The site on this Cupin 2 conserved barrel domain-containing protein poses a problem of mixed chemistry. Its strands and loops present aromatic rings alongside histidines, charged side chains and backbone polar groups. A binder must displace water from this surface and compensate for the hydrogen bonds that water made there.

The target sequence is: MAQKSRKEAEAEVRGWGFNHVFTWTDGPNAHYPPHTHAGITTHLVLKGSLTLSYPDDTNPKKEQCNVGDRFDVDANKRHEVWIGPEGCTYVIGE

The binder is a nanobody, with binding loops CDR1, CDR2 and CDR3, and it starts as: QVQLQESGGGLVQPGGSLRLSCAASGFTFSSYAMSWVRQAPEKGLEWVSTISYDGSETYYKDSVKGRFTVSRDNAKNTLYLQMNSLKPEDAAQYYCARATPQLGRYVDELEGLRGQGTQVTVSS

Computed backbone of the complex, before any changes:
Amino acid sequence: MAQKSRKEAEAEVRGWGFNHVFTWTDGPNAHYPPHTHAGITTHLVLKGSLTLSYPDDTNPKKEQCNVGDRFDVDANKRHEVWIGPEGCTYVIGE
Amino acid sequence: QVQLQESGGGLVQPGGSLRLSCAASGFTFSSYAMSWVRQAPEKGLEWVSTISYDGSETYYKDSVKGRFTVSRDNAKNTLYLQMNSLKPEDAAQYYCARATPQLGRYVDELEGLRGQGTQVTVSS
Repeated sequence: MAQKSRKEAEAEVRGWGFNHVFTWTDGPNAHYPPHTHAGITTHLVLKGSLTLSYPDDTNPKKEQCNVGDRFDVDANKRHEVWIGPEGCTYVIGE
Repeated sequence: QVQLQESGGGLVQPGGSLRLSCAASGFTFSSYAMSWVRQAPEKGLEWVSTISYDGSETYYKDSVKGRFTVSRDNAKNTLYLQMNSLKPEDAAQYYCARATPQLGRYVDELEGLRGQGTQVTVSS
């Protein structure tokens, strides 16, 4: 399957209705401890992978997101992210 | 344990220059975007600049664009801020922190600042 370009992916995320859209790249194995954002955010993985967990869920599970996967985080929902062994490039809409 | 140590501050005249350094240890520095933040008396923390994990992308608060340059040396686990054309409003305690994806946010906002910071004073 062909990977989307950065411009194509940003256009897709803008088409989902997000006003502020940008691309972010993290290096291998970066870890974002539990945190929140005031508004809903969307994420579209462009390269590499990450793993997401919601520590406040009754039975938290780690879910891996790969190229082409979308995940949304509700406003004020605590979440934790682990960046995969090859890093991760993803488009964020907020 | 994450350790960050800022240095290079001092007293300069308006229009002068300083170069800040941030020595990192206790984590894989080259995996993280890093930010500079600052705090002036009677003000909260203010985001200044962010650099991506490999240095390929840099971001600046509008009021410092063209005057400040963020850089990093991943082989030395060190973050830098070159500050030129300094103004009285730049006077503050400067801290480094690991960054989150959203500009104006940083990991240590969630976990607290790790270093003691370095003071920049601009005297007219």

None of these binders has been made or assayed; all structures and binding effects are computed. Residues are numbered sequentially along each chain, without an antibody numbering scheme. Each candidate is built on the current lead and compared with it, beginning with the starting nanobody.

The first candidate is E57D+P101T. In the binder, Glu57 of CDR2 forms a salt bridge with target Arg6, while Pro101 of CDR3 nestles among target Trp24, Tyr32, Tyr90 and Ile92. Predicted affinity falls, and the starting design stays. The candidate cannot be placed reliably on the target, so its contacts are unknown. Aspartate may be too short for the salt bridge, or threonine too polar for the hydrophobic cluster.

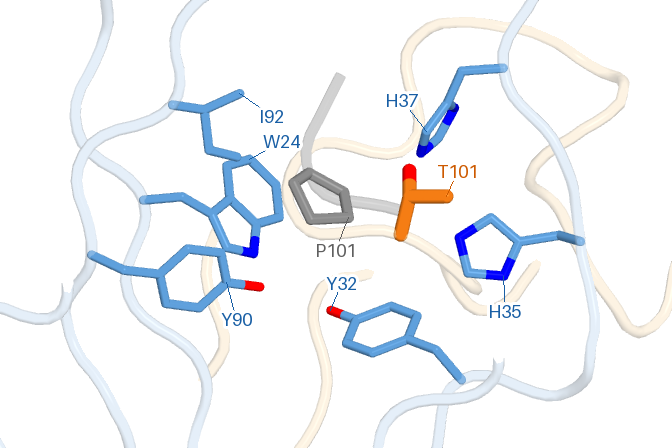
P101T is overlaid on the earlier pose, with the old side chain gray, the new one orange, and target residues including Trp24, Tyr32, Tyr90 and Ile92 blue. Dashes in these pictures mark polar contacts in a single prediction; only those that persist from model to model count as bonds in the text.

Y53W+E57F alters two CDR2 residues: Tyr53, which lies along target Thr25 through Pro28, and Glu57, the partner of target Arg6. This candidate is predicted to bind better and becomes the current lead. Trp53 covers the same stretch and adds hydrogen bonds to target Thr25 and the Asp26 backbone. Phe57 rests against target Arg6, Thr23 and Thr25. Elsewhere, binder Tyr59 bonds to the target Thr23 backbone and binder Leu103 meets target Phe22. Broader packing and new hydrogen bonds apparently outweigh the lost salt bridge, though neither edit can be credited alone.

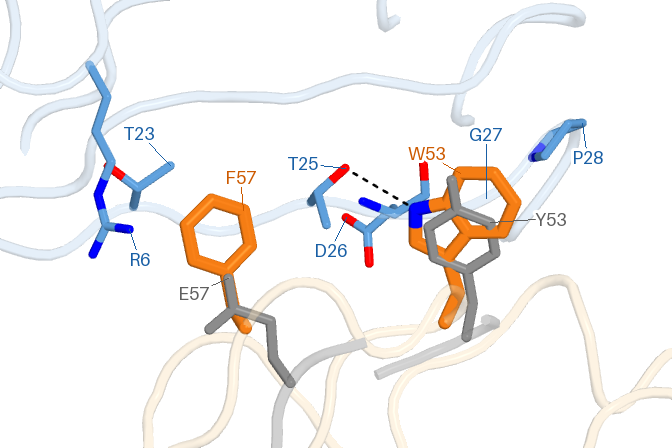
Y53W+E57F is shown with target Arg6, Thr23 and Thr25 through Pro28.

Next comes S31L+Y59F. Ser31 in CDR1 hydrogen-bonds to the target backbone at Gly27 and Pro28, as Tyr59 in CDR2 does at target Thr23. The result is a predicted loss, and both edits are dropped. Leu31 only grazes the target loop, while Phe59 contacts target Phe22 and Trp24 without a hydrogen bond. Nonpolar contact seems a poor exchange for these bonds to the backbone.

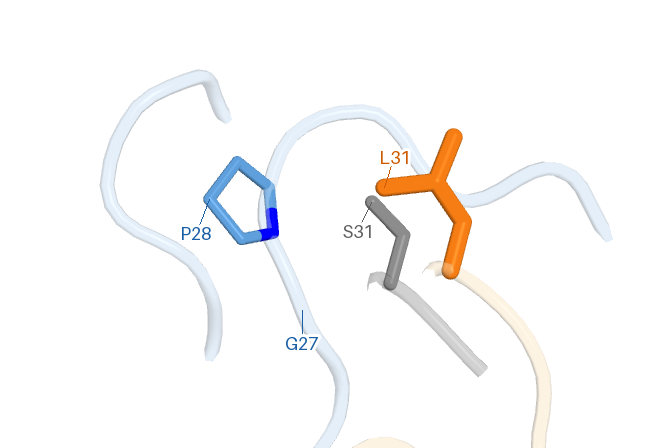
S31L is shown beside target Gly27 and Pro28.

In A33S+S52M, the edits fall on Ala33 of CDR1, which touches target Trp24, and Ser52 of CDR2, which scarcely reaches target Thr25. Predicted affinity rises, and both are carried forward. Ser33 keeps the ring contact and adds a hydrogen bond to the target Thr25 backbone, while Met52 lies against target Trp24 and Thr25. Binder Tyr59 and Arg98 gain hydrogen bonds to target Arg6 and the His31 backbone, respectively, and binder Arg105 settles against target Glu94. A small hydroxyl and a flexible nonpolar chain probably fill space that was underused.

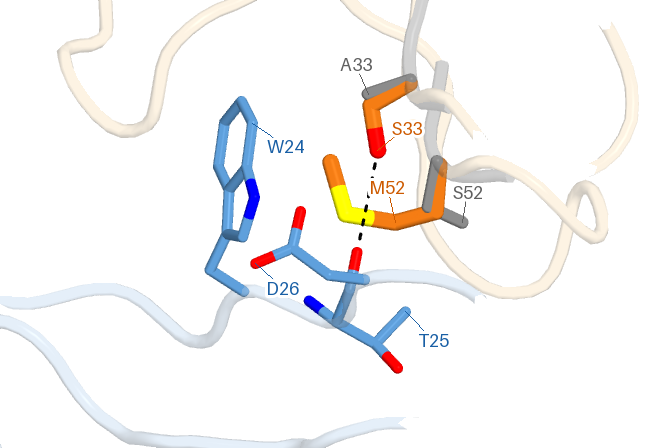
A33S+S52M appears with target Trp24, Thr25 and Asp26.

G104L+V107D+D108E changes three CDR3 residues that have no lasting contact with the target. The candidate is predicted to bind worse and is set aside. Leu104 reaches target Phe22 and Trp24, and binder Glu109 meets target His35, but binder Arg105 no longer lies against target Glu94. Asp107 and Glu108 remain unengaged. These contacts do not readily explain the loss; the loop may depend on the flexibility of glycine.

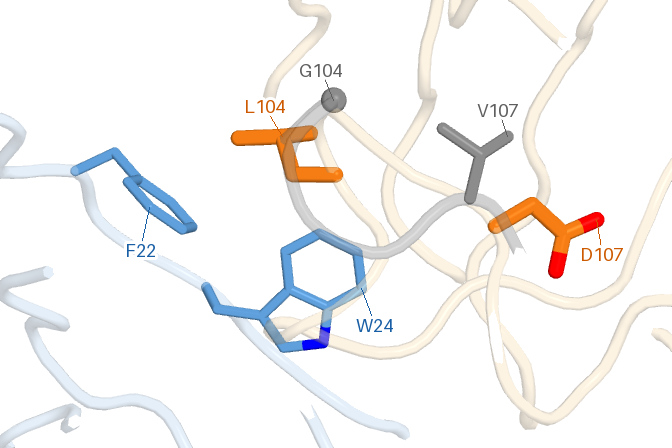
G104L+V107D is shown with target Phe22 and Trp24, the earlier binder overlaid on the new pose.

T100L+D108E+E109D also lies in CDR3, where Thr100 touches target Tyr32 and the two acidic residues make no persistent contact. A predicted gain makes this the current lead. Leu100 spans target Tyr32 and His35, while the acids stay out of the interface and binder Arg105 loses its packing against target Glu94. Leucine's larger nonpolar surface against two rings is the likeliest reason, although the other edits could act through loop shape.

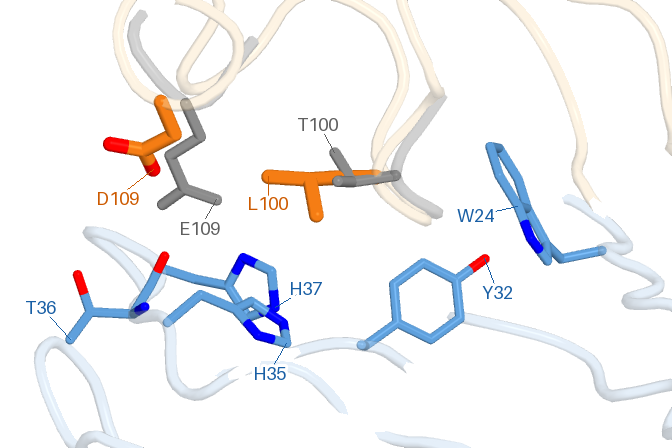
T100L+E109D is drawn with target Trp24, Tyr32 and His35 through His37.

M52Y+F57N replaces the methionine that covers target Trp24 and Thr25 and the phenylalanine that covers target Arg6, Thr23 and Thr25. Predicted affinity falls sharply, so the current lead stands. Tyr52 keeps its neighbors and even bonds to the target Thr25 backbone, but Asn57 finds no stable partner. Binder Ser31 and Ser33 lose their bonds to target Gly27 and Thr25. The lost packing at position 57 may be compounded by a bulky tyrosine displacing CDR1.

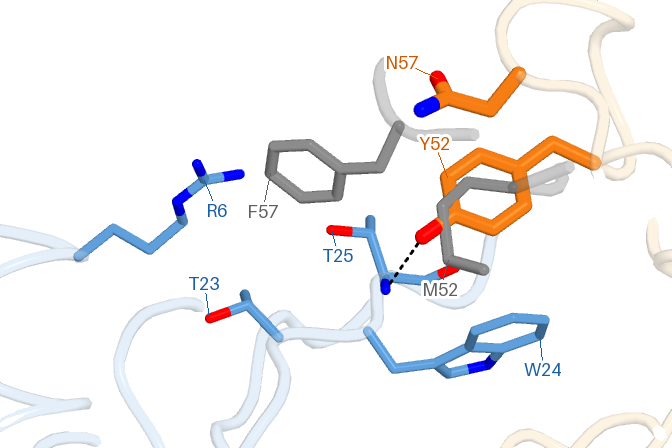
M52Y+F57N is shown with target Arg6, Thr23, Trp24 and Thr25.

P101W+Q102H edits the middle of CDR3. Pro101 now sits against target Trp24, Tyr32 and Ile92, and Gln102 both touches and hydrogen-bonds to target His37. The predicted loss is large, and neither edit is kept. Despite its size, Trp101 merely brushes target Trp24 and His35, and His102 holds no contact. Binder Arg98 and Tyr106 also lose their partners. Proline's compact ring may supply a fit and a backbone shape that tryptophan cannot reproduce.

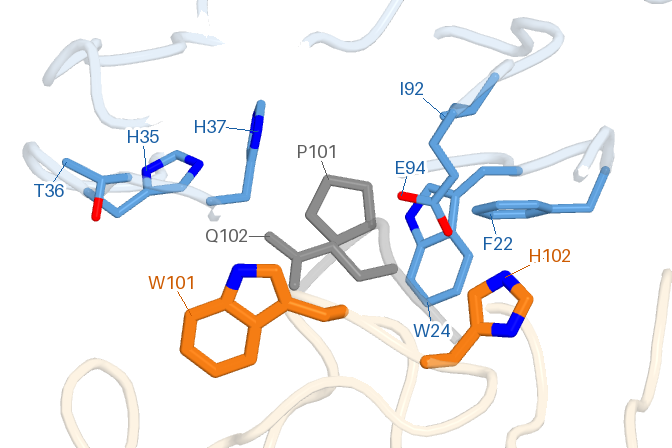
P101W+Q102H appears with target residues including Trp24, His35, His37 and Ile92.

In A99R+R105G, the original CDR3 residues are Ala99, against target Trp24, and Arg105, which forms a salt bridge with target Glu94 in the current lead. This pair is predicted to bind worse and is discarded. Arg99 makes only glancing contact with target Tyr32, Gly105 makes none, and binder Arg98 and Tyr106 again disengage. A long charged chain probably fits badly in alanine's place, and the missing salt bridge may add to the cost.

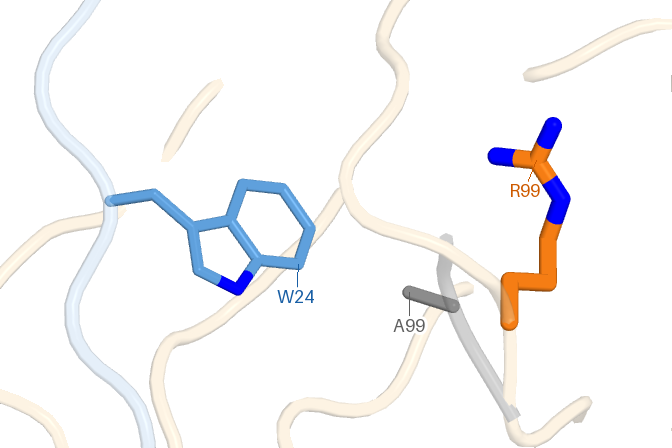
A99R is shown beside target Trp24.

Y32E+Y59N exchanges two binder tyrosines. Binder Tyr32 rests on target Ala30 and bonds to the target His31 backbone; Tyr59 touches target Phe22 and bonds to target Arg6 and the Thr23 backbone. The candidate is predicted to bind far worse, leaving the current lead in place. No dependable arrangement of the complex emerges. Shorter polar side chains plausibly cannot match tyrosine's combination of reach, flat surface and hydroxyl.

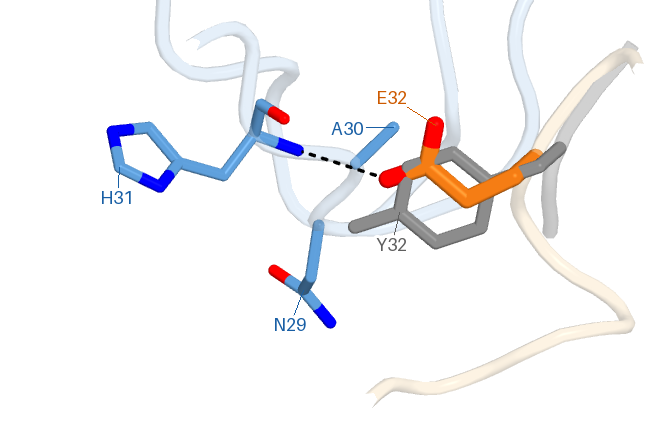
Y32E is drawn with target Asn29, Ala30 and His31.

F57L+L100Y trades aromatic and aliphatic character between Phe57, on target Arg6, Thr23 and Thr25, and Leu100, on target Tyr32 and His35. Predicted affinity is essentially unchanged, and the current lead is retained. Leu57 still covers target Arg6 and Thr23, and Tyr100 meets the same two rings as leucine. Both positions seem to accept more than one sizable hydrophobic group, although opposing effects could be cancelling.

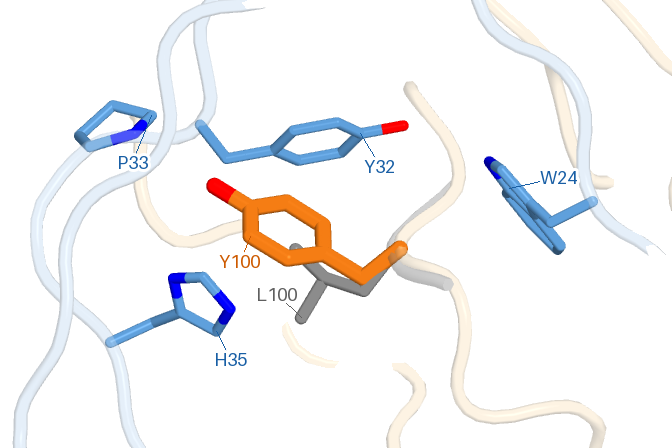
L100Y appears with target Trp24, Tyr32, Pro33 and His35.

S31T+L103D modifies Ser31, bonded to the target backbone at Gly27 and Pro28, and Leu103 of CDR3, which leans on target Phe22. A large predicted loss rules it out. Thr31 preserves the bond to target Gly27 but not that to Pro28. Asp103 leaves target Phe22 and hydrogen-bonds to target His20, while binder Arg98 loses its bond to the target backbone. Stripping water from a carboxylate is costly, and the new bond probably repays neither that nor the lost contacts.

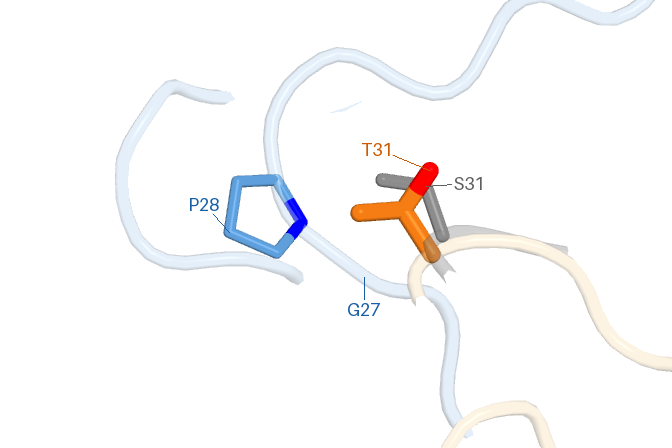
S31T is shown with target Gly27 and Pro28.

Y32W+S33Y enlarges adjacent CDR1 residues. Binder Tyr32 engages target Ala30 and His31, and Ser33 sits against target Trp24 while bonding to the target Thr25 backbone. Predicted affinity falls steeply, and the edits go no further. The candidate has no trustworthy modelled position, so any explanation is tentative, but a tyrosine may simply not fit where alanine and serine do.

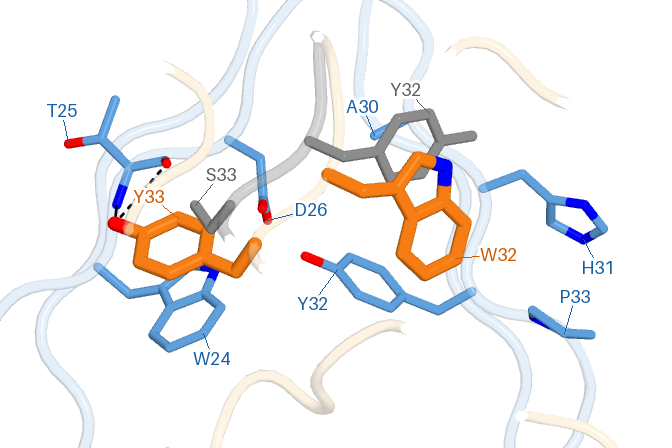
Y32W+S33Y is drawn with target Trp24 through Asp26 and Ala30 through Pro33.

F57S+Q102E replaces the ring lying over target Arg6, Thr23 and Thr25 and the amide bonded to target His37. The candidate is predicted to bind worse and is not adopted. Glu102 retains both the packing and the hydrogen bond, whereas Ser57 hardly reaches target Arg6. Lost surface at position 57 is the simpler explanation, though the added charge may also matter.

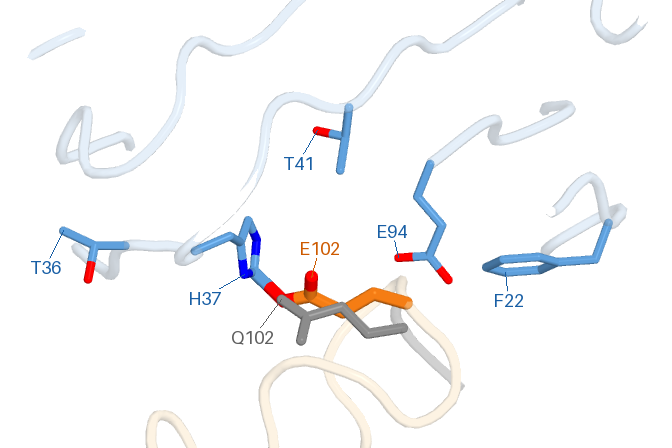
Q102E appears with target residues including Phe22, His37 and Glu94.

F57S+Y106R combines the same replacement of Phe57 with an edit to Tyr106, the CDR3 residue resting on target Ala38. Here the predicted loss is large, and the current lead holds. Ser57 hydrogen-bonds to target Arg6, but Arg106 only skims target His37 and Ala38, and binder Leu100 parts from target Tyr32. The deeper loss than in the previous candidate suggests that Tyr106 helps seat CDR3.

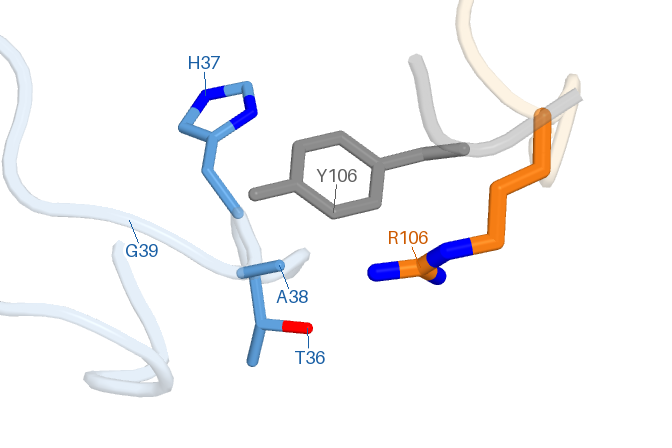
Y106R is shown with target Thr36, His37, Ala38 and Gly39.

S33N+Q102N lengthens Ser33, beside target Trp24 and Thr25, and shortens Gln102, the partner of target His37. Predicted affinity falls, so neither edit is retained. Asn33 keeps serine's contacts and adds a hydrogen bond to target Asp26. Asn102, however, leaves target His37 for faint contact with target Phe22 and Glu94, and binder Phe57 slips off target Thr25. Since glutamine and glutamate both reach the histidine, length probably matters at position 102.

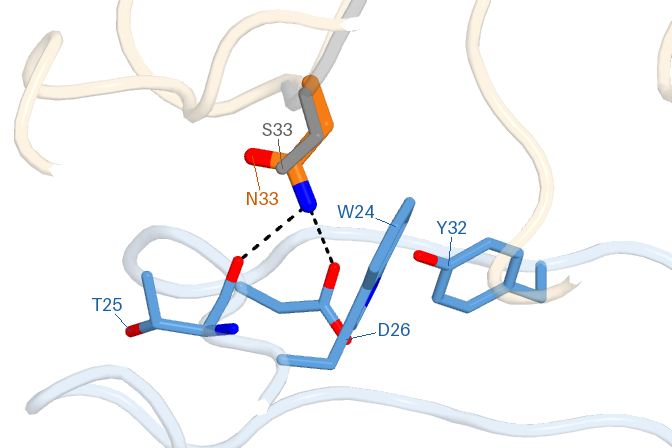
S33N is drawn with target Trp24, Thr25, Asp26 and Tyr32.

W53T+R105H changes Trp53, which covers target Thr25 through Pro28 and bonds to Thr25, and Arg105, the salt-bridge partner of target Glu94. This candidate is predicted to bind much worse and is dropped. Thr53 touches only target Asp26, and His105 has no steady partner. Binder Pro101 regains target Tyr90, but binder Phe57 and Tyr106 lose target Thr25 and Ala38, respectively. Removing a broad ring and a charge pair together probably loosens both loops.

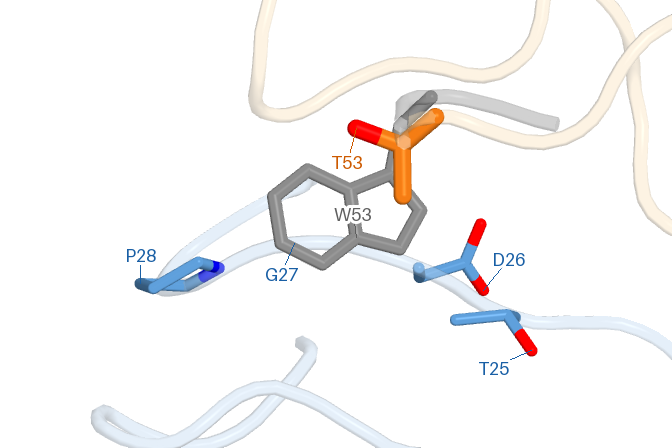
W53T appears with target Thr25, Asp26, Gly27 and Pro28.

The best design overall carries A33S+S52M+Y53W+E57F+T100L+D108E+E109D. It is predicted to bind far better than the starting nanobody, and its interface is modelled with confidence.

Its sequence is: QVQLQESGGGLVQPGGSLRLSCAASGFTFSSYSMSWVRQAPEKGLEWVSTIMWDGSFTYYKDSVKGRFTVSRDNAKNTLYLQMNSLKPEDAAQYYCARALPQLGRYVEDLEGLRGQGTQVTVSS

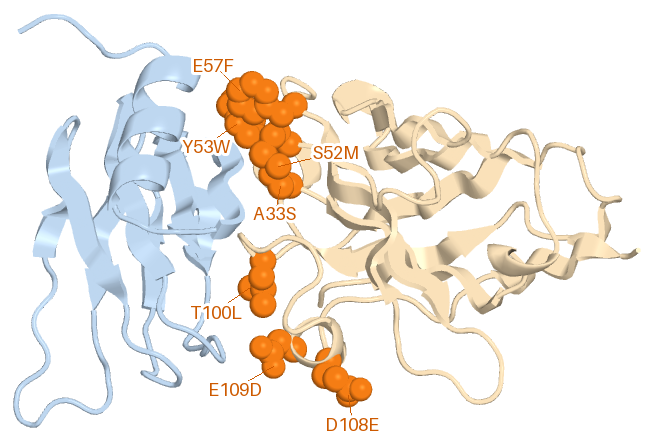
The whole final complex has the target in pale blue, the binder in pale orange, and the side chains that differ from the start as orange spheres.

The predictions favor a binder that surrounds target Trp24 and its neighbors with closely fitting, mostly nonpolar side chains. Binder Ser33, Thr50, Ala99 and Pro101 provide compact contacts, with flexible Met52 alongside. Larger hydrophobic groups suit the flanks: tryptophan at binder position 53, phenylalanine or perhaps leucine at 57, leucine or perhaps tyrosine at 100, leucine at 103 and tyrosine at 106.

The favored polar contacts are largely to the target backbone, from binder Ser31, Tyr32, Ser33, Tyr59 and Arg98. Binder Gln102 has the length to reach target His37, and Arg105 the charge to pair with target Glu94. The acids at binder positions 108 and 109 have no evident direct role.

Because every candidate combines edits, these preferences for single positions remain inferences. The predictions argue against bulky side chains at binder positions 31, 33, 99 and 101, against small polar ones at 53 and 57, against charge at 103 and 106, and against replacing the tyrosines at 32 and 59. They also warn that an added contact seldom helps when well-fitted contacts elsewhere are lost with it.